Substitutions in a minibinder against N-alpha-acetyltransferase 40

A phenylalanine stands out among the alanines and charged residues of a helix near the N-terminus of the target, N-alpha-acetyltransferase 40 from Digenea. All structures and outcomes here come from computation, not from measurements of binding.

Target sequence: MVRKSEKGGLLAFRKAKAKELVDLANVVSDPLANALNSSDALSTTPSNFTLDLQCSRPQFLPEELLNDLFSILQKNMQSSWGWDEDKKRAETFSPKAWLLLCRIGVAQDSPKQMAGFVSFRFEREGQYAVLYCYDIQLREEFRGLSIGRYLMDVLSMVARTHRMERLLLTVFKANKRALKFFHTLGFKTDESDPSQFKDNPPVDYQILSKIL

Starting binder, 69 residues: DDDVDWVSIPGPGGNYFVFEDKDGNKVAILFDDDAVYILTDNPEVEEEAYRMLFEDDDERRRRRLRRRR

In silico complex, binder last:
């Protein structure tokens, strides 16, 4: 059967294209490896330690590793307003998510240890194909070493490689340190932020984006 | 967010998109200068495609407030 619509097609075309791009990104086996093979530009790591990155779907990682990652998130966030452990775990380790793991080594022969992780998704947001960063979490002892900036630069590289148009994320308004961090990286209030709509109630978070 | 449960599959490209759901139902969407054509055997997939293309994003945002950390 055929359905014809004479509505303006430009926005609809952009939505169809964004969906196509997102679907293509989500069927790759390793979006980090694809990005590293096709790009020669990545921020240098600080010189006094090494970082190893791994990208995977949650279902391909051992449960013990997922529990370790969640313990980092829980320690960082459990005192936040509205914390719900079961909902957060299901979101963070959803089959739709990608996990970018970051391990750090400070001594040549020492085993590298988990520094933190990112949980992200390729999604369509309106007319845009985006990489949505659901979580970026570092163990406390590894903060202040520019690792967060490095991880966000990796996300930008991954997003560009897979033809995503923007990075998106949500930050609690009370988290002034995170707001400053993301603004320094070039993030701005996104057009989808609730404050952009007349009848939305006040919310305790802000949606930020970076155009790629 | 409401998921569209079909994914892009190979097609002619350009102004022509093909998607398939987990049950093997296909939809083609063709963009012409004057019109958009939705071609499928499945009425539920037709309606889902129409909503994806033409749902007002402002109405969707008003209906669902999205909260992240």
């Amino acid at each position: 059967m055929v359905r014809k619509s004479e509505k303006g097609g430009l926005l609809a075309f952009r939505k169809a294209k964004a969906k196509e791009l997102v679907d293509l990104a989500n069927v790759v086996s390793d979006p980090l490896a694809n990005a590293l093979n096709s790009s020669d530009a990545l921020s240098t790591t600080p010189s006094n330690f090494t970082l190893d990155l791994q990208c995977s779907r949650p279902q391909f990682l051992p449960e013990e590793l997922l529990n370790d990652l969640f313990s980092i998130l829980q320690k960082n966030m459990q005192s936040s307003w509205g914390w719900d452990e079961d909902k957060k775990r299901a979101e963070t380790f959803s089959p739709k998510a990608w996990l970018l793991l970051c391990r750090i080594g400070v001594a040549q022969d020492s085993p590298k240890q988990m520094a933190g992780f990112v949980s992200f998704r390729f999604e369509r947001e309106g007319q845009y194909a985006v990489l949505y960063c659901y979580d970026i979490q570092l163990r406390e002892e590894f903060r202040g070493l520019s690792i967060g900036r490095y991880l966000m630069d990796v996300l930008s590289m991954v997003a560009r490689t897979h033809r995503m148009e923007r990075l998106l994320l949500t930050v609690f308004k009370a988290n002034k340190r995170a707001l400053k961090f993301f603004h320094t990286l070039g993030f701005k209030t996104d057009e989808s932020d609730p404050s952009q709509f007349k009848d939305n109630p006040p919310v305790d978070y802000q949606i930020l984006s970076k155009i790629l | 967010d409401d998921d569209v449960d079909w994914v892009s599959i190979p097609g002619p490209g350009g102004n022509y998109f093909v998607f398939e759901d987990k049950d093997g139902n296909k939809v083609a969407i063709l963009f012409d200068d004057d019109a958009v054509y939705i071609l499928t055997d499945n009425p539920e997939v037709e309606e889902e495609a129409y909503r994806m293309l033409f749902e007002d994003d402002d109405e969707r945002r008003r209906r669902r407030l999205r909260r992240r950390r």

That phenylalanine is target F13, and binder F17 and F31 lie against it. The binder's third strand pairs with the target's N-terminal strand, M1 to S5, while its arginine-rich tail reaches more distant parts of the target chain. Each step makes substitutions in the template, the best binder so far.

Step 1 makes F31→L and Y37→L. F31, on the second strand, contacts target A12, F13 and A16, and Y37, on the third, rests on target K4. The variant is predicted to bind far worse, and the model cannot place it reliably. Leucine may cover too little surface, though either substitution could be responsible.

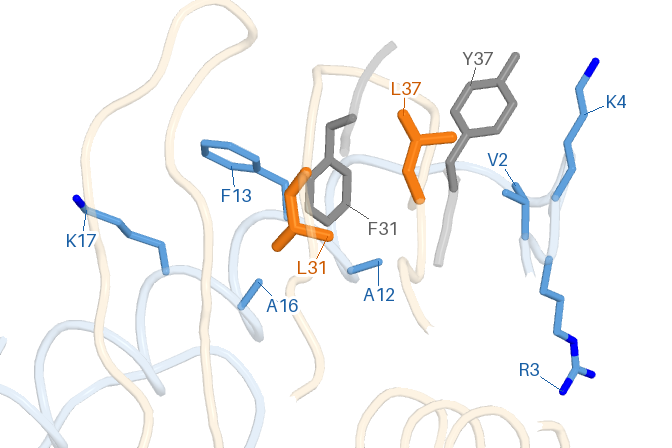
F31→L and Y37→L overlaid on the template's pose near target K4, A12, F13 and A16, with old side chains gray, new ones orange and target residues blue. Dashes in these pictures mark polar contacts in a single prediction; the text goes by what most predictions agree on, which may be fewer bonds.

Step 2 tries F54→M in the first helix, where the ring lies against target S5, K7 and A12. By the model, binding becomes much less likely. No dependable complex emerges, suggesting that a flexible hydrophobic chain cannot stand in for this broad, rigid ring.

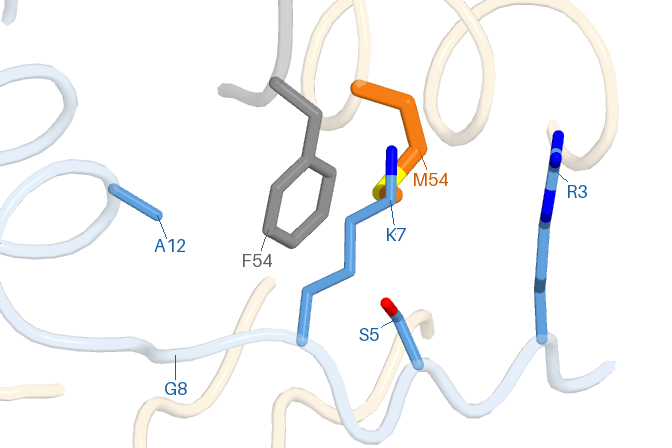
F54→M overlaid on the template's pose near target S5, K7 and A12.

Step 3 pairs S8→F with Y50→F. Loop residue S8 touches target E20 and D23, with a backbone hydrogen bond to D23. Y50, in the first helix, leans on target R3 and hydrogen-bonds to target K7. The pair is predicted to bind better and enters the template. F8 keeps serine's contacts and adds target L24, while F50 retains R3 but loses the K7 bond. The new hydrophobic contact plausibly helps, but neither substitution is tested alone.

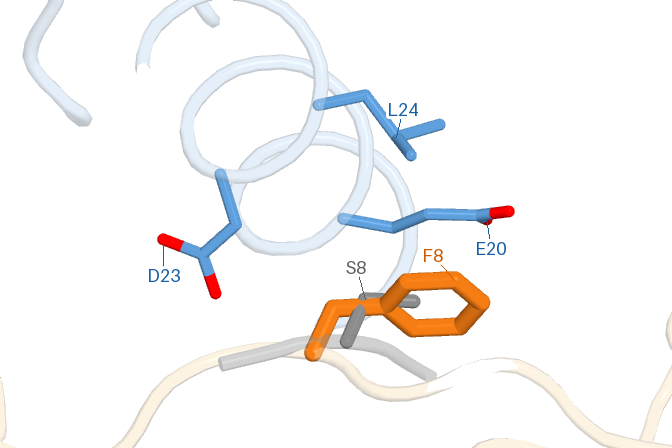
S8→F beside target E20, D23 and L24.

Step 4 combines F17→D, F31→M and R61→G. F17, on the first strand, covers target F13, A16, K17 and E20, sharing that helix with F31. R61, in the second helix, touches target S192 and F197 and forms a salt bridge with E191. Predicted binding is far worse, with no trustworthy placement. Aspartate beside target F13 and acidic E20 looks unfavorable, although the other changes may contribute.

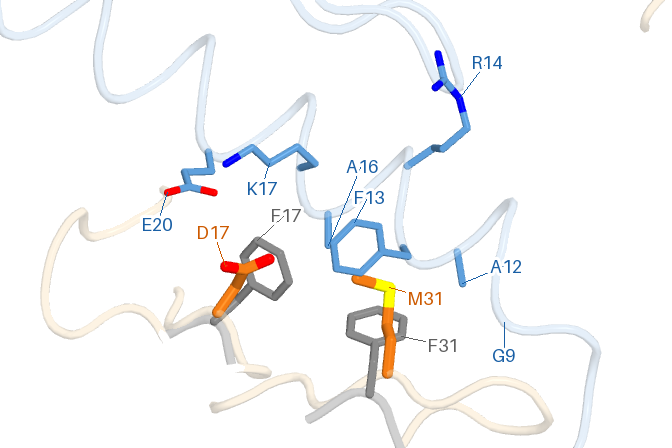
F17→D and F31→M overlaid on the template's pose near target F13, A16, K17 and E20.

Step 5 makes W6→L, at a loop residue whose backbone hydrogen-bonds to target K19. This design is more likely to bind, by the model, and becomes the template. The bond persists and the binder shifts: its M52 backbone bonds to target R124, its L53 reaches target A16, and its R66 pairs with target E123. The smaller side chain may help indirectly, by letting the binder settle differently.

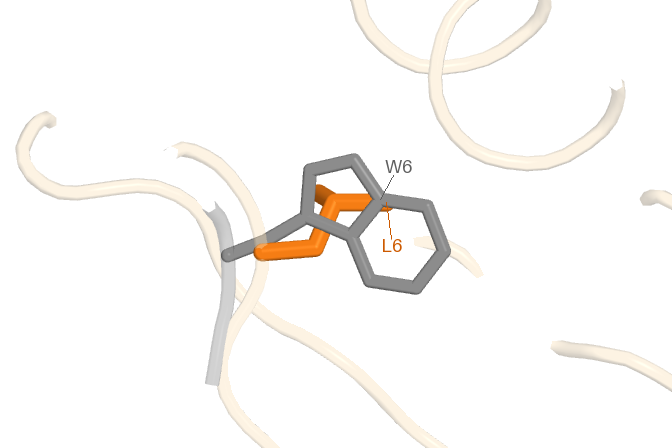
W6→L, with no target residue near enough to draw.

Step 6 introduces G11→R, R60→Q and L65→Q. Loop residue G11 has no lasting target contact. In the second helix, R60 sits near the like charge of target R124, and L65 grazes target K87 and E91. The combination is predicted to bind worse. Q60 bonds to the backbone of target R124 and G126, R11 finds no partner, and binder R67 loses its salt bridge to target D204. Any benefit from easing the repulsion is apparently outweighed.

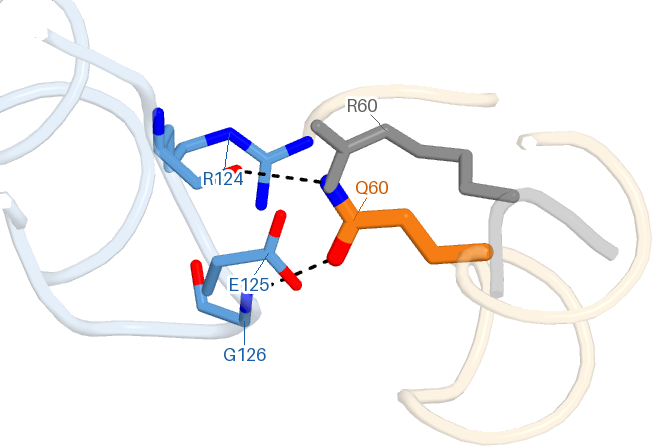
R60→Q beside target R124, E125 and G126.

Step 7 tests G11→R alone, at that same noncontacting position. The model makes binding far less likely. R11 again has no stable partner, binder L65 gains target Y205, and the bridge to target D204 disappears. The loop may need glycine's backbone freedom.

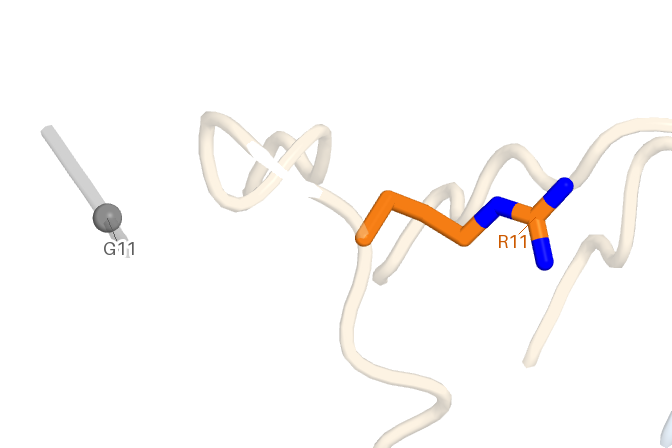
G11→R, with the old binder overlaid on the new pose and no target residue near enough to draw.

Step 8 brings D41→P, D56→S and R60→Q. Neither loop aspartate has a persistent target contact, and R60 is still close to target R124. Predicted binding improves, so all three join the template. P41 brushes target M1, S56 stays free, and Q60 skims target R124 and G126. Binder R64 gains a bond to the R124 backbone, although the bridge to target D204 goes here too. Less charge repulsion or a stiffer loop could explain the gain.

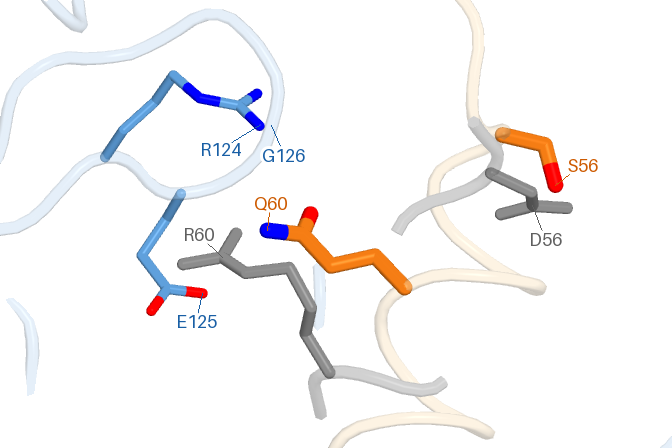
R60→Q and D56→S with target R124, E125 and G126.

Step 9 makes G11→R, A35→S and D58→E. G11 is unengaged, A35 on the third strand contacts target K4 and E6, and D58 in the second helix just reaches target F197. The result is predicted to bind much worse. R11 forms a salt bridge with target E20 and E58 settles against F197, but S35 makes only glancing contacts. The added interactions seem unable to offset a cost elsewhere, perhaps the lost glycine.

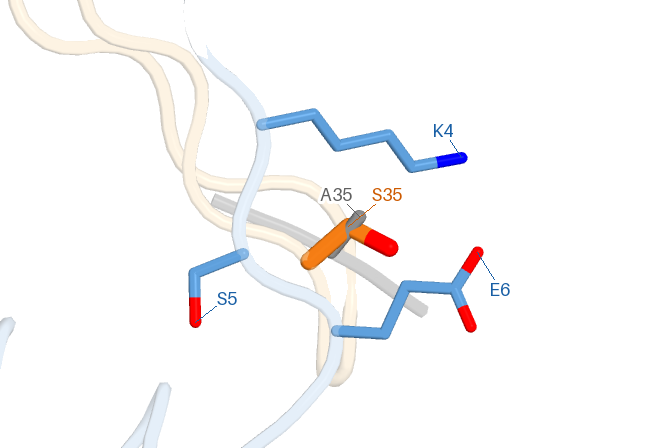
A35→S beside target K4, S5 and E6.

Step 10 uses only G11→R and A35→S, replacing the free glycine and the alanine against target K4 and E6. Binding is less likely, by the model. R11 is unpaired and S35 sits loosely, while binder D34 and Y37 gain hydrogen bonds to target G9 and K4, respectively. These may soften the loss.

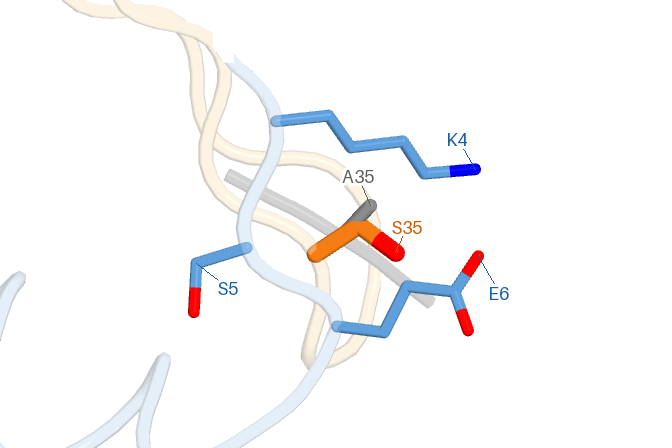
A35→S with target K4, S5 and E6.

Step 11 couples G11→R in the loop with L39→I on the third strand, where leucine rests on target V2. Much worse binding is predicted. I39 keeps that contact, R11 makes no lasting one, and binder A35 loses target E6. Given step 7, the arginine could account for the drop.

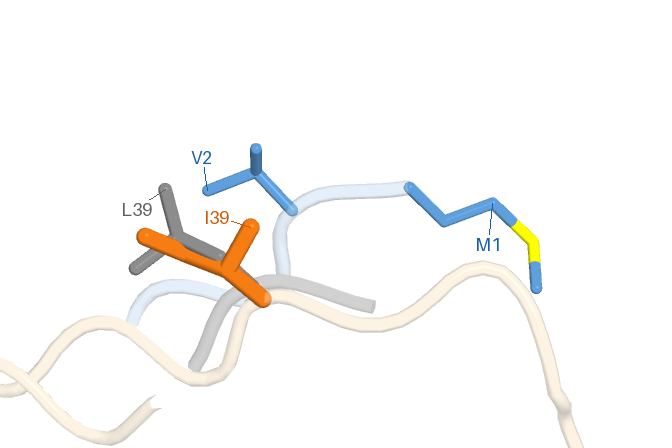
L39→I beside target M1 and V2.

Step 12 tries V36→D, F54→H and R68→W. V36 pairs its backbone with target S5, F54 contacts target S5 and A12, and R68 in the tail grazes target E91 and Y134. The model finds this variant far less likely to bind and gives it no reliable position. Polar replacements at two hydrophobic positions are a plausible cause, though the bulky tryptophan cannot be excluded.

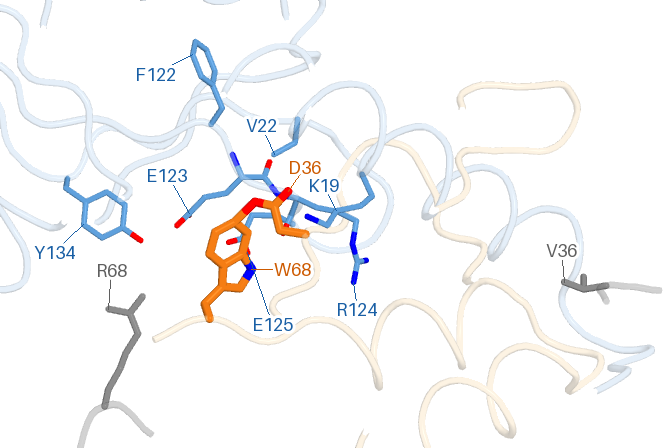
R68→W and V36→D overlaid on the template's pose, with target K19, R124, E125 and Y134.

Step 13 combines F31→L, E55→Q and R64→K. F31 covers target A12, F13 and A16, the loop backbone at E55 bonds to target K15, and R64 engages the target's R124 backbone and E125 carboxylate. The design is predicted to bind far worse, without a convincing complex. Losing the ring is again a suspect, as is lysine's more limited hydrogen bonding.

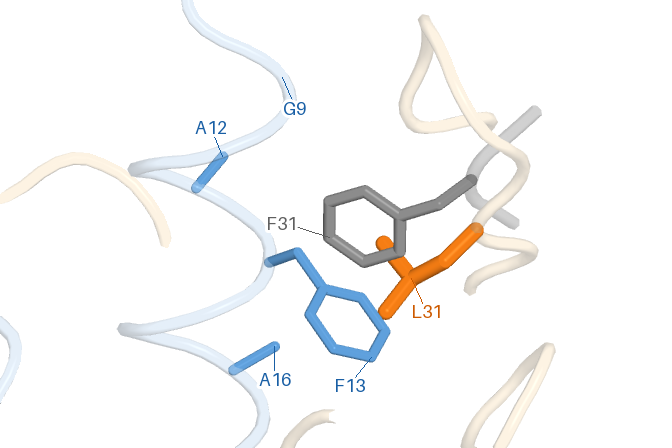
F31→L overlaid on the template's pose near target A12, F13 and A16.

Step 14 makes F8→L with the reversions P41→D and Q60→R. F8 contacts target E20, D23 and L24, while P41 lightly touches target M1, and Q60 target R124 and G126. Predicted binding is worse. L8 keeps the same partners. R60 bridges to target E125 and bonds to the R124 backbone, but restores the like-charge approach, and binder R64 loses its own bond there. Repulsion or the smaller side chain at position 8 may be the cost.

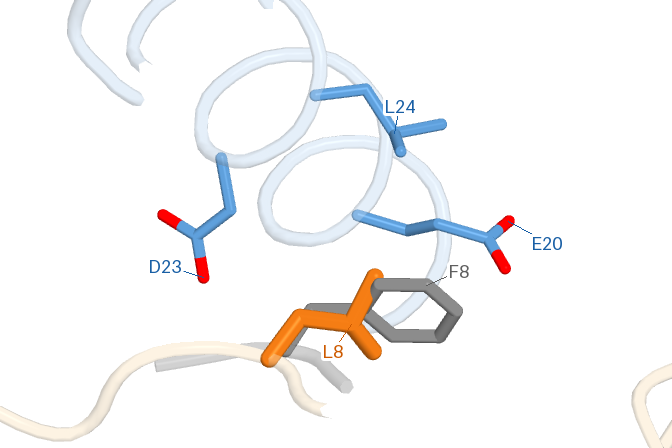
F8→L beside target E20, D23 and L24.

Step 15 applies G11→R alone to the current template, where glycine still lacks a target partner. It is far less likely to bind, by the model. The contacts are unchanged and do not explain why.

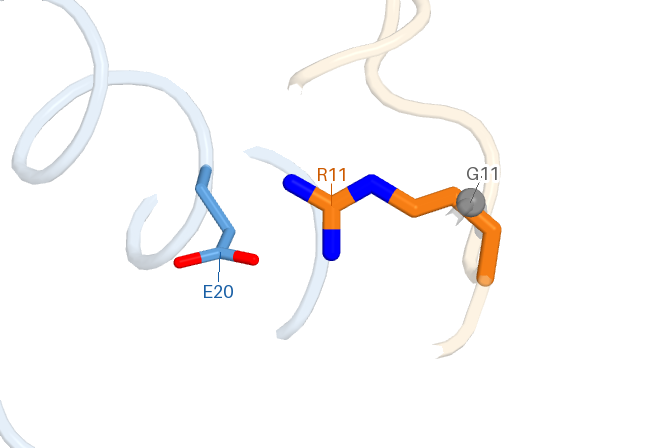
G11→R with target E20.

Step 16 joins G11→R to N42→S, both at loop positions without regular target contacts. The pair is predicted to bind much worse. S42 only brushes target M1 and R11 stays unpaired, so the penalty at position 11 probably persists.

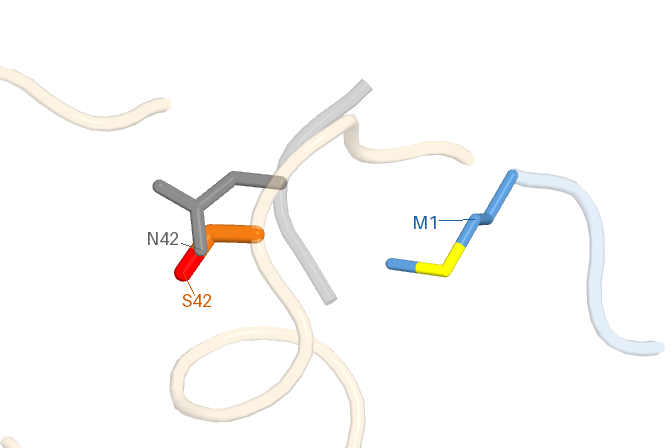
N42→S beside target M1.

Step 17 introduces F8→Y, F31→N and R62→G. F8 lies on target E20, D23 and L24, F31 on target A12, F13 and A16, and R62 forms a salt bridge with target D199. By the model, binding is far less likely, and no credible arrangement appears. Asparagine probably suits the nonpolar patch poorly, while glycine removes a charge and may loosen the second helix.

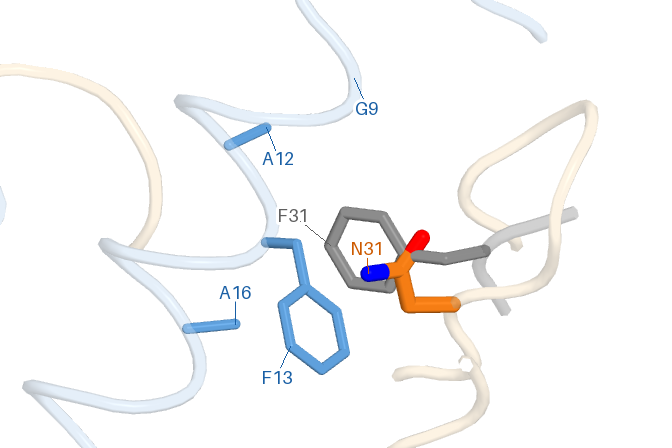
F31→N overlaid on the template's pose near target A12, F13 and A16.

The best design is the template from step 8, carrying W6→L, S8→F, D41→P, Y50→F, D56→S and R60→Q. It is predicted to bind far better than the start, with a confidently modelled interface.

Final binder: DDDVDLVFIPGPGGNYFVFEDKDGNKVAILFDDDAVYILTPNPEVEEEAFRMLFESDDEQRRRRLRRRR

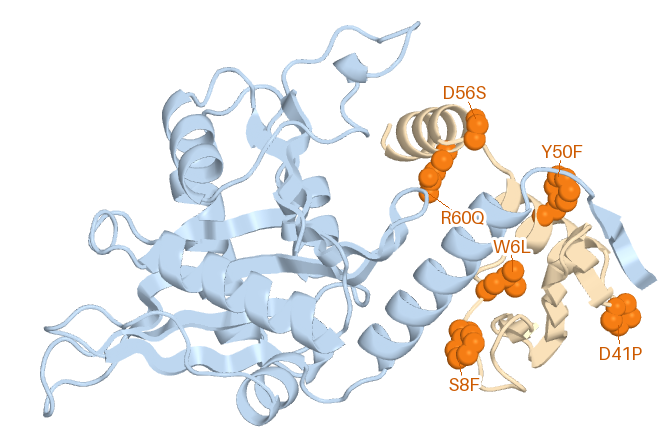
The final complex, with the target pale blue, the binder pale orange and side chains that differ from the start as orange spheres.

The predictions favor aromatic cover along the target helix from A12 to L24, supplied by binder F8, F17, F31 and F54. Only F54 is tested alone, but every variant that replaces F31 is predicted to bind far worse. Binder V36, I38 and T40 pair their backbones with the target's N-terminal strand. Charges are complementary, with binder E47, R62 and R64 facing target R3, D199 and E125, respectively.

The model also prefers leucine to tryptophan at binder position 6 and, less certainly, neutral glutamine at 60 near target R124, together with proline at 41. It disfavors variants that trade the helix-facing phenylalanines for smaller or polar side chains, and arginine in place of binder G11, even when that arginine finds a salt bridge.